A binder for this site on the crAss001_48 related protein of Lactobacillus crispatus faces a mixed surface: helices on which oily side chains lie among acidic, basic and polar ones. Covering the oily groups is favorable, but stripping water from a charge is costly unless a partner replaces it.

Target sequence: MDQLTREINDLQNEKDGLTGKIVNLDSYLMEHTLFIGHEKEYLRTQRSIMMSYVQMLDLRINELKQYQKKHN

Starting nanobody: QVQLVESGGGLVQAGGSLRLSCAASGRTFSIKYMGWFRQAPGKEREFVAAIVLRIGITYYADSVKGRFTISRDNAKNTVYLQMNSLKPEDTAVYYCAASTSRSFKGRDLGSYDYWGQGTQVTVSS

The two are predicted to dock like this:
Amino acid sequence: MDQLTREINDLQNEKDGLTGKIVNLDSYLMEHTLFIGHEKEYLRTQRSIMMSYVQMLDLRINELKQYQKKHN
Amino acid sequence: QVQLVESGGGLVQAGGSLRLSCAASGRTFSIKYMGWFRQAPGKEREFVAAIVLRIGITYYADSVKGRFTISRDNAKNTVYLQMNSLKPEDTAVYYCAASTSRSFKGRDLGSYDYWGQGTQVTVSS
Repeated sequence: MDQLTREINDLQNEKDGLTGKIVNLDSYLMEHTLFIGHEKEYLRTQRSIMMSYVQMLDLRINELKQYQKKHN
Repeated sequence: QVQLVESGGGLVQAGGSLRLSCAASGRTFSIKYMGWFRQAPGKEREFVAAIVLRIGITYYADSVKGRFTISRDNAKNTVYLQMNSLKPEDTAVYYCAASTSRSFKGRDLGSYDYWGQGTQVTVSS
């Protein structure tokens, strides 16, 4: 397995893990009604940041796969 | 409980397109993600695509990426699979599946709690 294939697999595993964390956070926000201070606002912002991170992982994975296809 | 009903299968020539639909009913508020799987005769059921319903994150098998698009309409409790540039090797029974798990493992067949009956897709050359 070459280094490019390993990097692609690592990014996909990172996306899977991050997706699970987003689902957990989203479920928490849906199920809870009492939050300390501004924590609800902060958690909503955290969810948005994590979703943007997933989008970047997708772009990086797609770029590396296109490069791999072109130079194999 | 959750019931899933697939529709949209059929016979199409290579290079053609089909759109599959999967309508969910019952306790749909508990569903976290949905996916499409397919099974050709004599082969094991394999992952095609998945979507996390509330947040829209998608996954695709390498063999279909760029050709198939999974999407959702949460108001109708329905997911779609748009299949373009179809090939004879895409011939299979396509199954819709749903999971209530908060641990995303949407590429894993075993992570899905509910399954549809399947719809046949046949791609002729």

Numbering runs sequentially along each chain, not by an antibody scheme. All structures and binding effects here come from computer modelling, not measurement. The nanobody starts out touching the target mainly through its CDR2 and CDR3 loops, and each step alters the current lead, the best design so far.

## Step 1

In CDR2, Arg54 pairs with target Asp26, Ile57 rests on target Thr19 and Val54, and Tyr59 hydrogen-bonds to target Asp16. After Arg54Tyr/Ile57Val/Tyr59Glu, how well does the nanobody bind?

Far less well, the model predicts, with no reliable placement. Losing a salt bridge and putting an acid near Asp16 may both hurt.

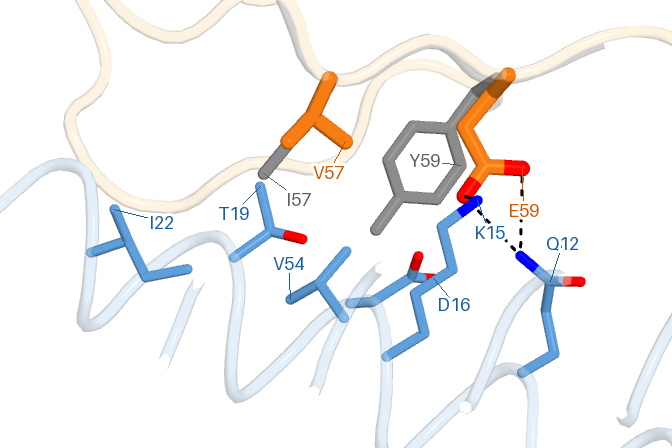
Tyr59Glu/Ile57Val near target Asp16, Thr19 and Val54, with old side chains gray, new ones orange and target residues blue. Dashes in these pictures mark polar contacts in a single prediction; the text follows the consensus of the predictions, so the two can differ.

## Step 2

Ser111 in CDR3 has no steady target contact. Could Ser111Ala boost affinity?

No, predicted binding stays level. Alanine finds no partner either, and the swap is dropped.

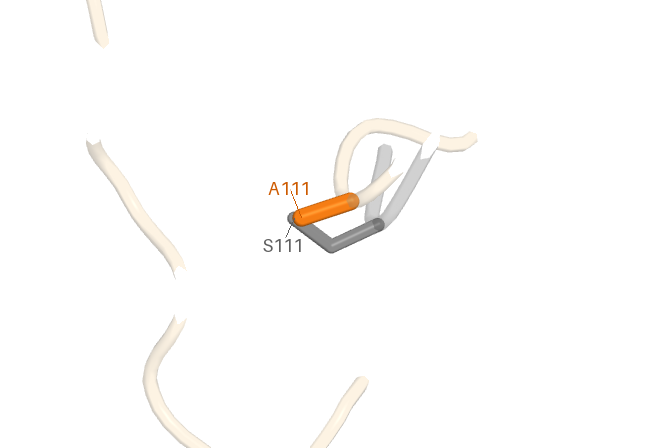
Ser111Ala, with no target residue nearby.

## Step 3

In CDR2, Val52 grazes target Thr19 and Val23, while Ile57 meets target Thr19 and Val54. Does Val52Thr/Ile57Ser make a worse binder than the current lead?

Yes, far worse in the model, which finds no convincing complex. Both swaps add hydroxyls where nonpolar surface may be needed.

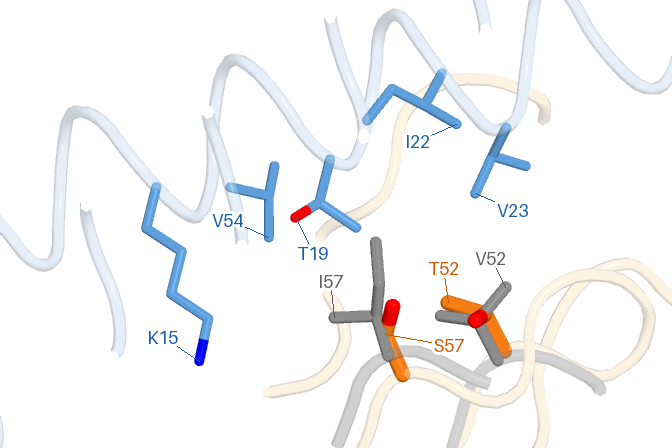
Val52Thr/Ile57Ser near target Thr19, Val23 and Val54.

## Step 4

In CDR2, Ile55 touches target Ile22 and Met51, Thr58's backbone hydrogen-bonds to target Lys15, and Tyr59 to target Lys15, Asp16 and Thr19. How does binding fare after Ile55Leu/Thr58Val/Tyr59Trp?

It is predicted to improve, and this becomes the current lead. Leu55 also reaches target Val23 and Asp26, Val58 keeps the backbone bond, and Trp59 lies against Lys15 while hydrogen-bonding to Asp16. Broader packing may explain the gain, though no swap is isolated.

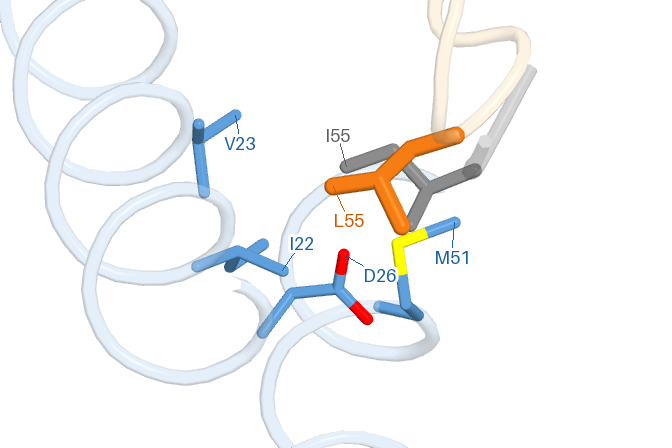
Ile55Leu among target Ile22, Val23, Asp26 and Met51.

## Step 5

Binder Leu55 covers target Ile22, Val23, Asp26 and Met51, and Ile57 meets target Thr19, Met51 and Val54. Could Leu55Val/Ile57Phe strengthen binding?

No, predicted binding falls sharply, with no dependable pose. Shortening one side chain and enlarging the other probably spoils the fit.

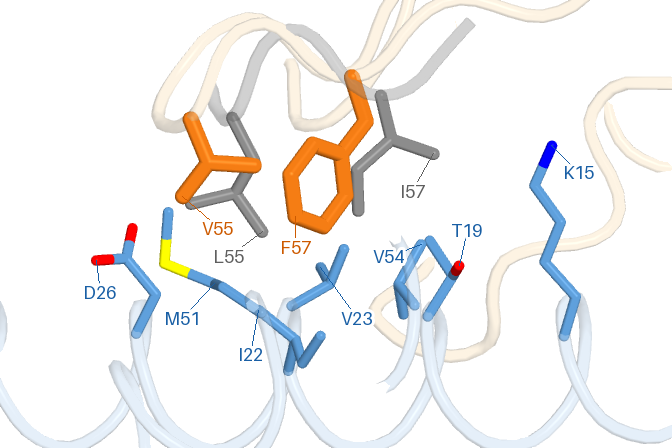
Leu55Val/Ile57Phe near target Ile22, Met51 and Val54.

## Step 6

In CDR3, Phe104 lies over target Thr19, Gly20 and Val23, and Lys105 pairs with target Asp16. Is the binder worse after Phe104Tyr/Lys105Asn?

No, it is expected to bind about equally, and the lead stands. Tyr104 touches Asp16 and Thr19 while Asn105 loses contact, suggesting that the lysine's salt bridge is dispensable.

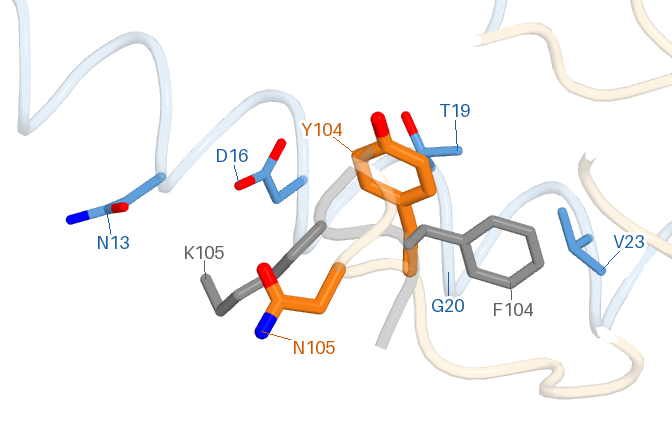
Phe104Tyr/Lys105Asn near target Asp16, Thr19 and Gly20.

## Step 7

Binder Arg54 and Arg107 pair with target Asp26 and Asp16 respectively, and Phe104 lies over target Thr19. After Arg54Ile/Phe104Thr/Arg107Asp, how well does it bind?

Much less well, by prediction, and no clear pose emerges. Removing two salt bridges and a ring, while setting acid against acid, offers several plausible causes.

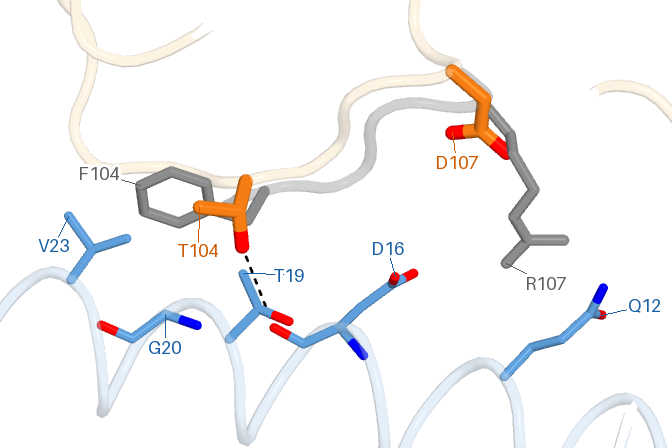
Phe104Thr/Arg107Asp near target Gln12, Asp16 and Thr19.

## Step 8

Binder Leu55 and Ile57 together cover target Ile22, Val23, Met51 and Val54. Could Leu55Asn/Ile57Val raise affinity?

No, modelled binding weakens. Val57 keeps its partners, but Asn55 retains only Ile22, and binder Arg54 loses its salt bridge. A polar amide probably suits this oily patch poorly.

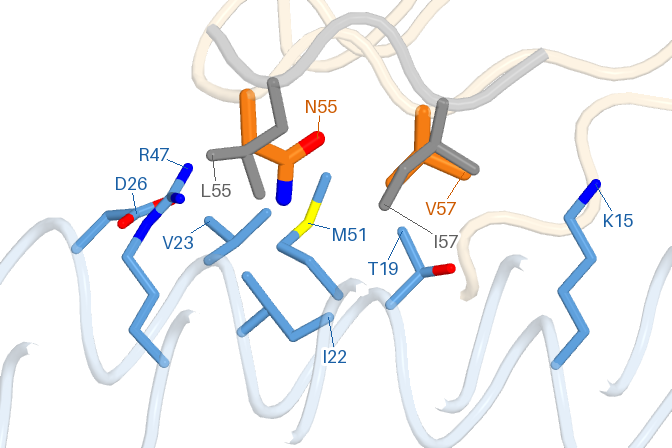
Leu55Asn/Ile57Val near target Ile22, Val23 and Met51.

## Step 9

Arg107 in CDR3 hydrogen-bonds to target Gln12 and forms a salt bridge with target Asp16. Does Arg107Ala leave a weaker binder than the current lead?

Yes, far weaker in the prediction. Alanine reaches neither partner, and binder Ile57 slips off target Val54. This lone swap suggests that the long, positive side chain is an anchor.

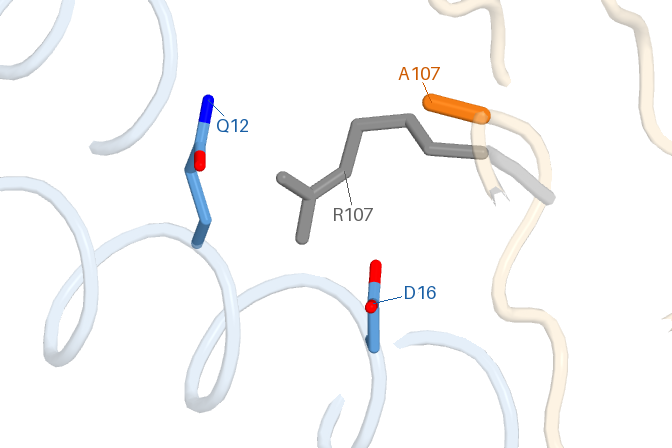
Arg107Ala beside target Gln12 and Asp16.

## Step 10

Lys32 in CDR1 makes no lasting contact with the target. How well does the nanobody bind after Lys32Ile?

Better, the model predicts, and the swap joins the current lead. Ile32 settles against target Val23, while binder Arg102 gains a salt bridge with target Glu31. Valine's methyl groups likely favor a hydrocarbon neighbor over a charged one.

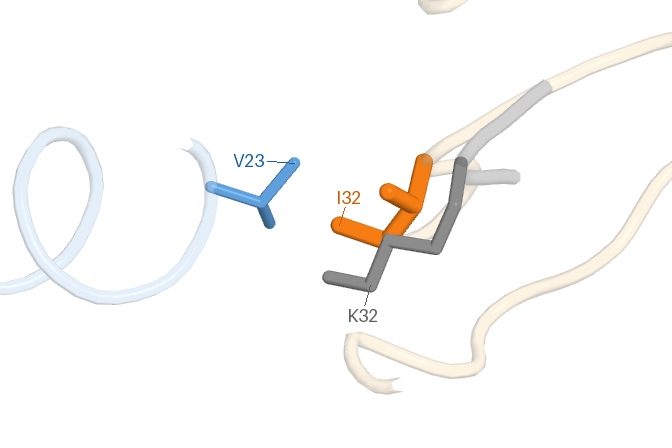
Lys32Ile beside target Val23.

## Step 11

Binder Ile32 touches target Val23, while Arg54 pairs with target Asp26 and leans on target Met30. Could Ile32Val/Arg54Ser tighten binding?

No, computed binding declines. Val32 still meets Val23, but Ser54 offers only a hydrogen bond to Asp26, so losing arginine is the likelier cause.

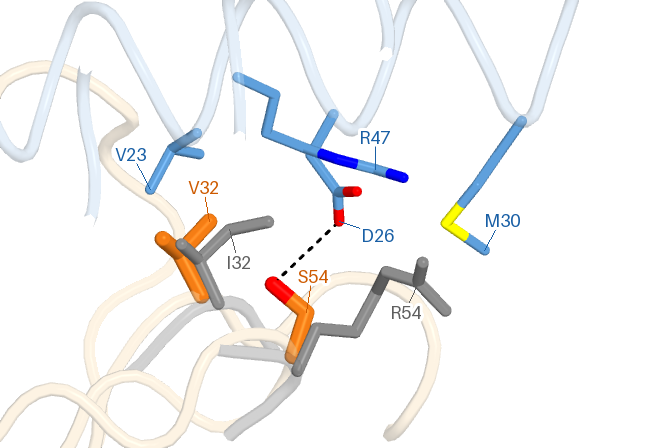
Ile32Val/Arg54Ser near target Val23, Asp26 and Met30.

## Step 12

Besides meeting target Asp26 and Met30, binder Arg54 sits near a like charge, target Arg47. Is the binder worse after Arg54His?

Yes, it is predicted to be. Histidine keeps Met30 but loses the salt bridge, which apparently outweighs any relief from repulsion.

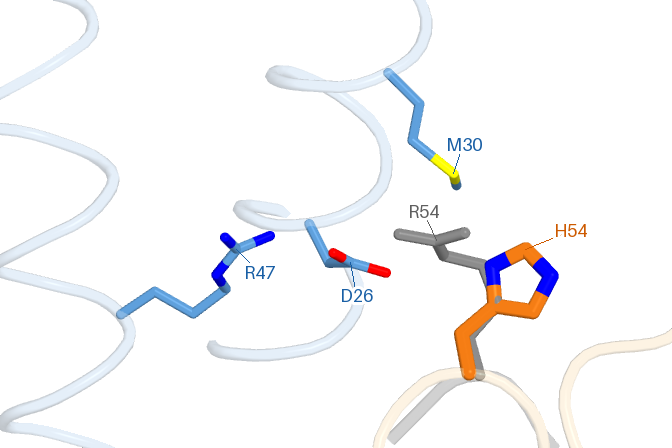
Arg54His near target Asp26, Met30 and Arg47.

## Step 13

Binder Val52 grazes target Thr19 and Val23, Ile57 touches target Met51, and Arg102 in CDR3 pairs with target Glu31. How does binding fare after Val52Tyr/Ile57Thr/Arg102Glu?

It is modelled as far weaker, without a trustworthy pose. Repulsion from Glu31, crowding by tyrosine and a more polar position 57 could each contribute.

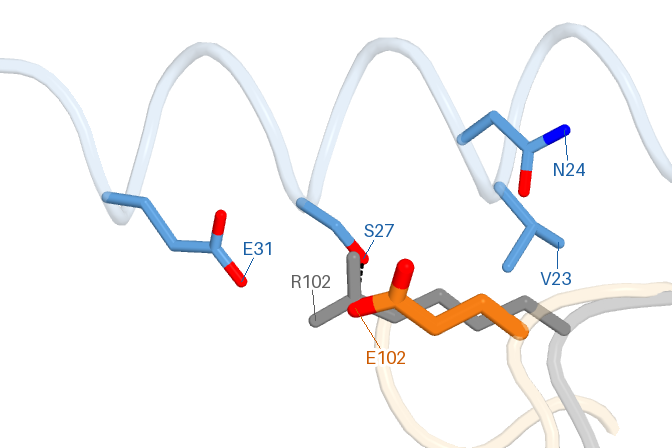
Arg102Glu near target Val23, Ser27 and Glu31.

## Step 14

Binder Ile32 rests on target Val23, and Trp59 on target Lys15 and Asp16. Could Ile32Ser/Trp59Tyr boost affinity?

No, predicted affinity drops. Tyr59 adds hydrogen bonds to target Lys15, Asp16 and Thr19, but Ser32 hardly reaches Val23. The new bonds seem not to repay the lost nonpolar surface.

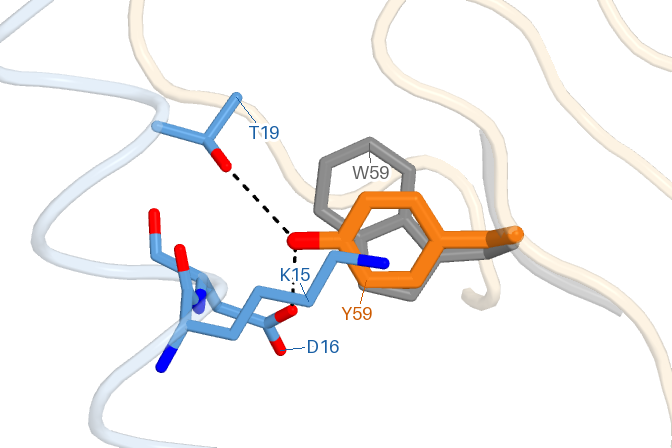
Trp59Tyr beside target Lys15, Asp16 and Thr19.

## Step 15

Leu55 in CDR2 nestles among target Ile22, Val23, Asp26 and Met51. Does Leu55His bind worse than the current lead?

Yes, far worse, according to the model. Histidine touches the same residues, so contacts alone do not explain it. Burying a polar ring among mostly oily groups may be the cost.

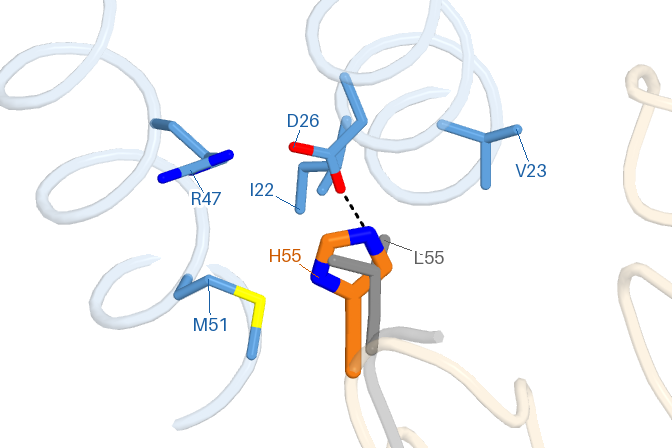
Leu55His among target Ile22, Val23, Asp26 and Met51.

## Step 16

Leu109 in CDR3 has no consistent target partner. After Leu109Glu, how well does the nanobody bind?

About as well as before, by prediction, so the lead is unchanged. Glutamate also stays off the target, which probably explains why its charge is tolerated.

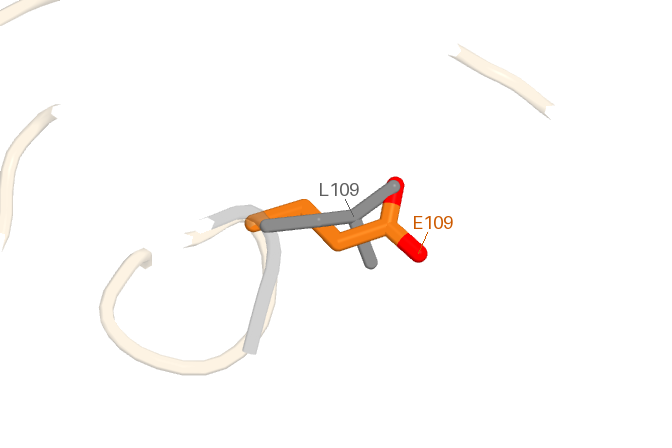
Leu109Glu, with no target residue nearby.

## Step 17

In CDR3, Ser99 has no steady contact, while Phe104 now touches target Asp16 and Thr19. Could Ser99Ile/Phe104Arg strengthen binding?

Yes, predicted binding improves, and both swaps enter the current lead. Neither new residue holds onto the target, so direct contacts do not explain the gain. Binder Tyr33 now meets Thr19 and binder Lys105 presses against Asp16, perhaps because the loops resettle.

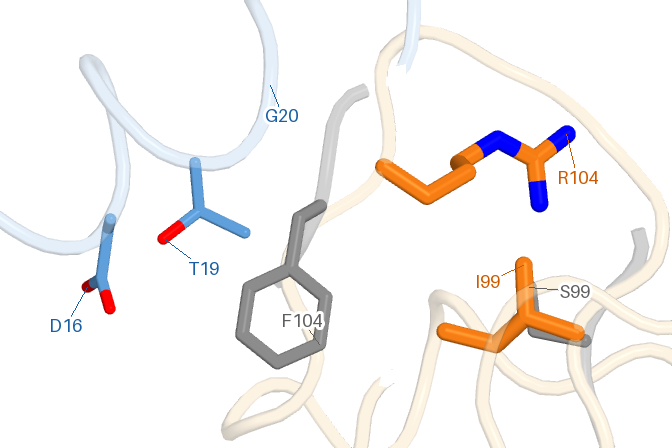
Ser99Ile/Phe104Arg with target Asp16, Thr19 and Gly20.

## Step 18

Binder Ile57 contacts target Thr19, Met51 and Val54, and Val58's backbone hydrogen-bonds to target Lys15. Is the binder worse after Ile57Leu/Val58Leu?

Yes, weaker binding is expected. Both leucines keep those contacts, though binder Tyr33 loses Thr19. The cause is unclear, but side-chain branching may influence how the loop sits.

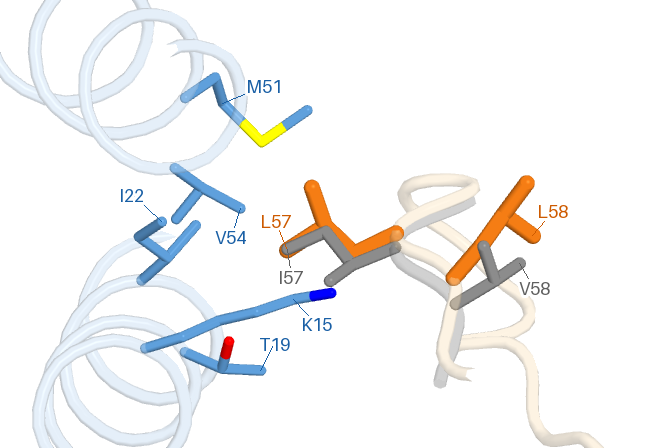
Ile57Leu/Val58Leu near target Lys15, Thr19, Met51 and Val54.

## Step 19

Binder Arg54 pairs with target Asp26, Leu55 covers target Ile22, Val23 and Met51, and Trp59 meets target Lys15, Asp16 and Thr19. How does binding fare after Arg54Thr/Leu55Val/Trp59Tyr?

It is predicted to be much weaker. Thr54 only brushes Asp26, Val55 loses Val23, and Tyr59 hydrogen-bonds to Asp16 and Thr19. The missing salt bridge and smaller side chains likely share the blame.

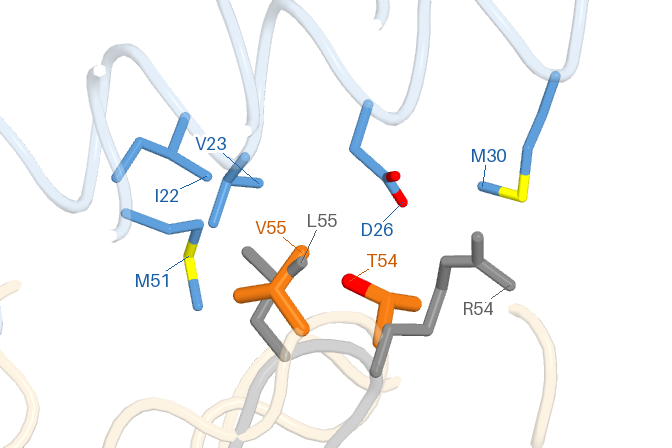
Arg54Thr/Leu55Val near target Val23, Asp26, Met30 and Met51.

## What the target favors

The best design comes from step 17. It carries Lys32Ile/Ile55Leu/Thr58Val/Tyr59Trp/Ser99Ile/Phe104Arg and is predicted to bind far better than the starting nanobody, with a confidently modelled interface.

Final sequence: QVQLVESGGGLVQAGGSLRLSCAASGRTFSIIYMGWFRQAPGKEREFVAAIVLRLGIVWYADSVKGRFTISRDNAKNTVYLQMNSLKPEDTAVYYCAAITSRSRKGRDLGSYDYWGQGTQVTVSS

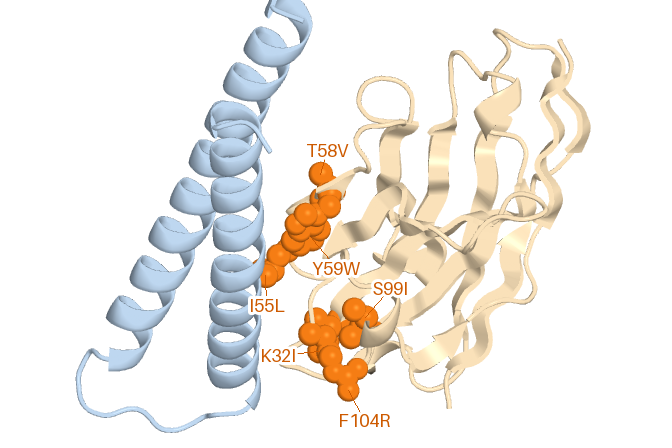
The final complex, with the target pale blue, the binder pale orange and changed side chains as orange spheres.

The predictions favor aliphatic side chains over the target's oily patch of Ile22, Val23, Met51 and Val54, supplied by binder Ile32, Leu55 and Ile57. Single swaps support the first two, while every replacement of Ile57 fared worse but came with other changes. They also favor positive partners for the target's acids: binder Arg107 for Asp16, Arg54 for Asp26 and, less certainly, Arg102 for Glu31. Binder Trp59 and the backbone at position 58 hold target Lys15, although the separate worth of Val58, Trp59, Ile99 and Arg104 in the binder is unknown.

The modelled results argue against polar residues on the oily patch, resizing the side chains that cover it, and removing or reversing the charges that face the target's acids.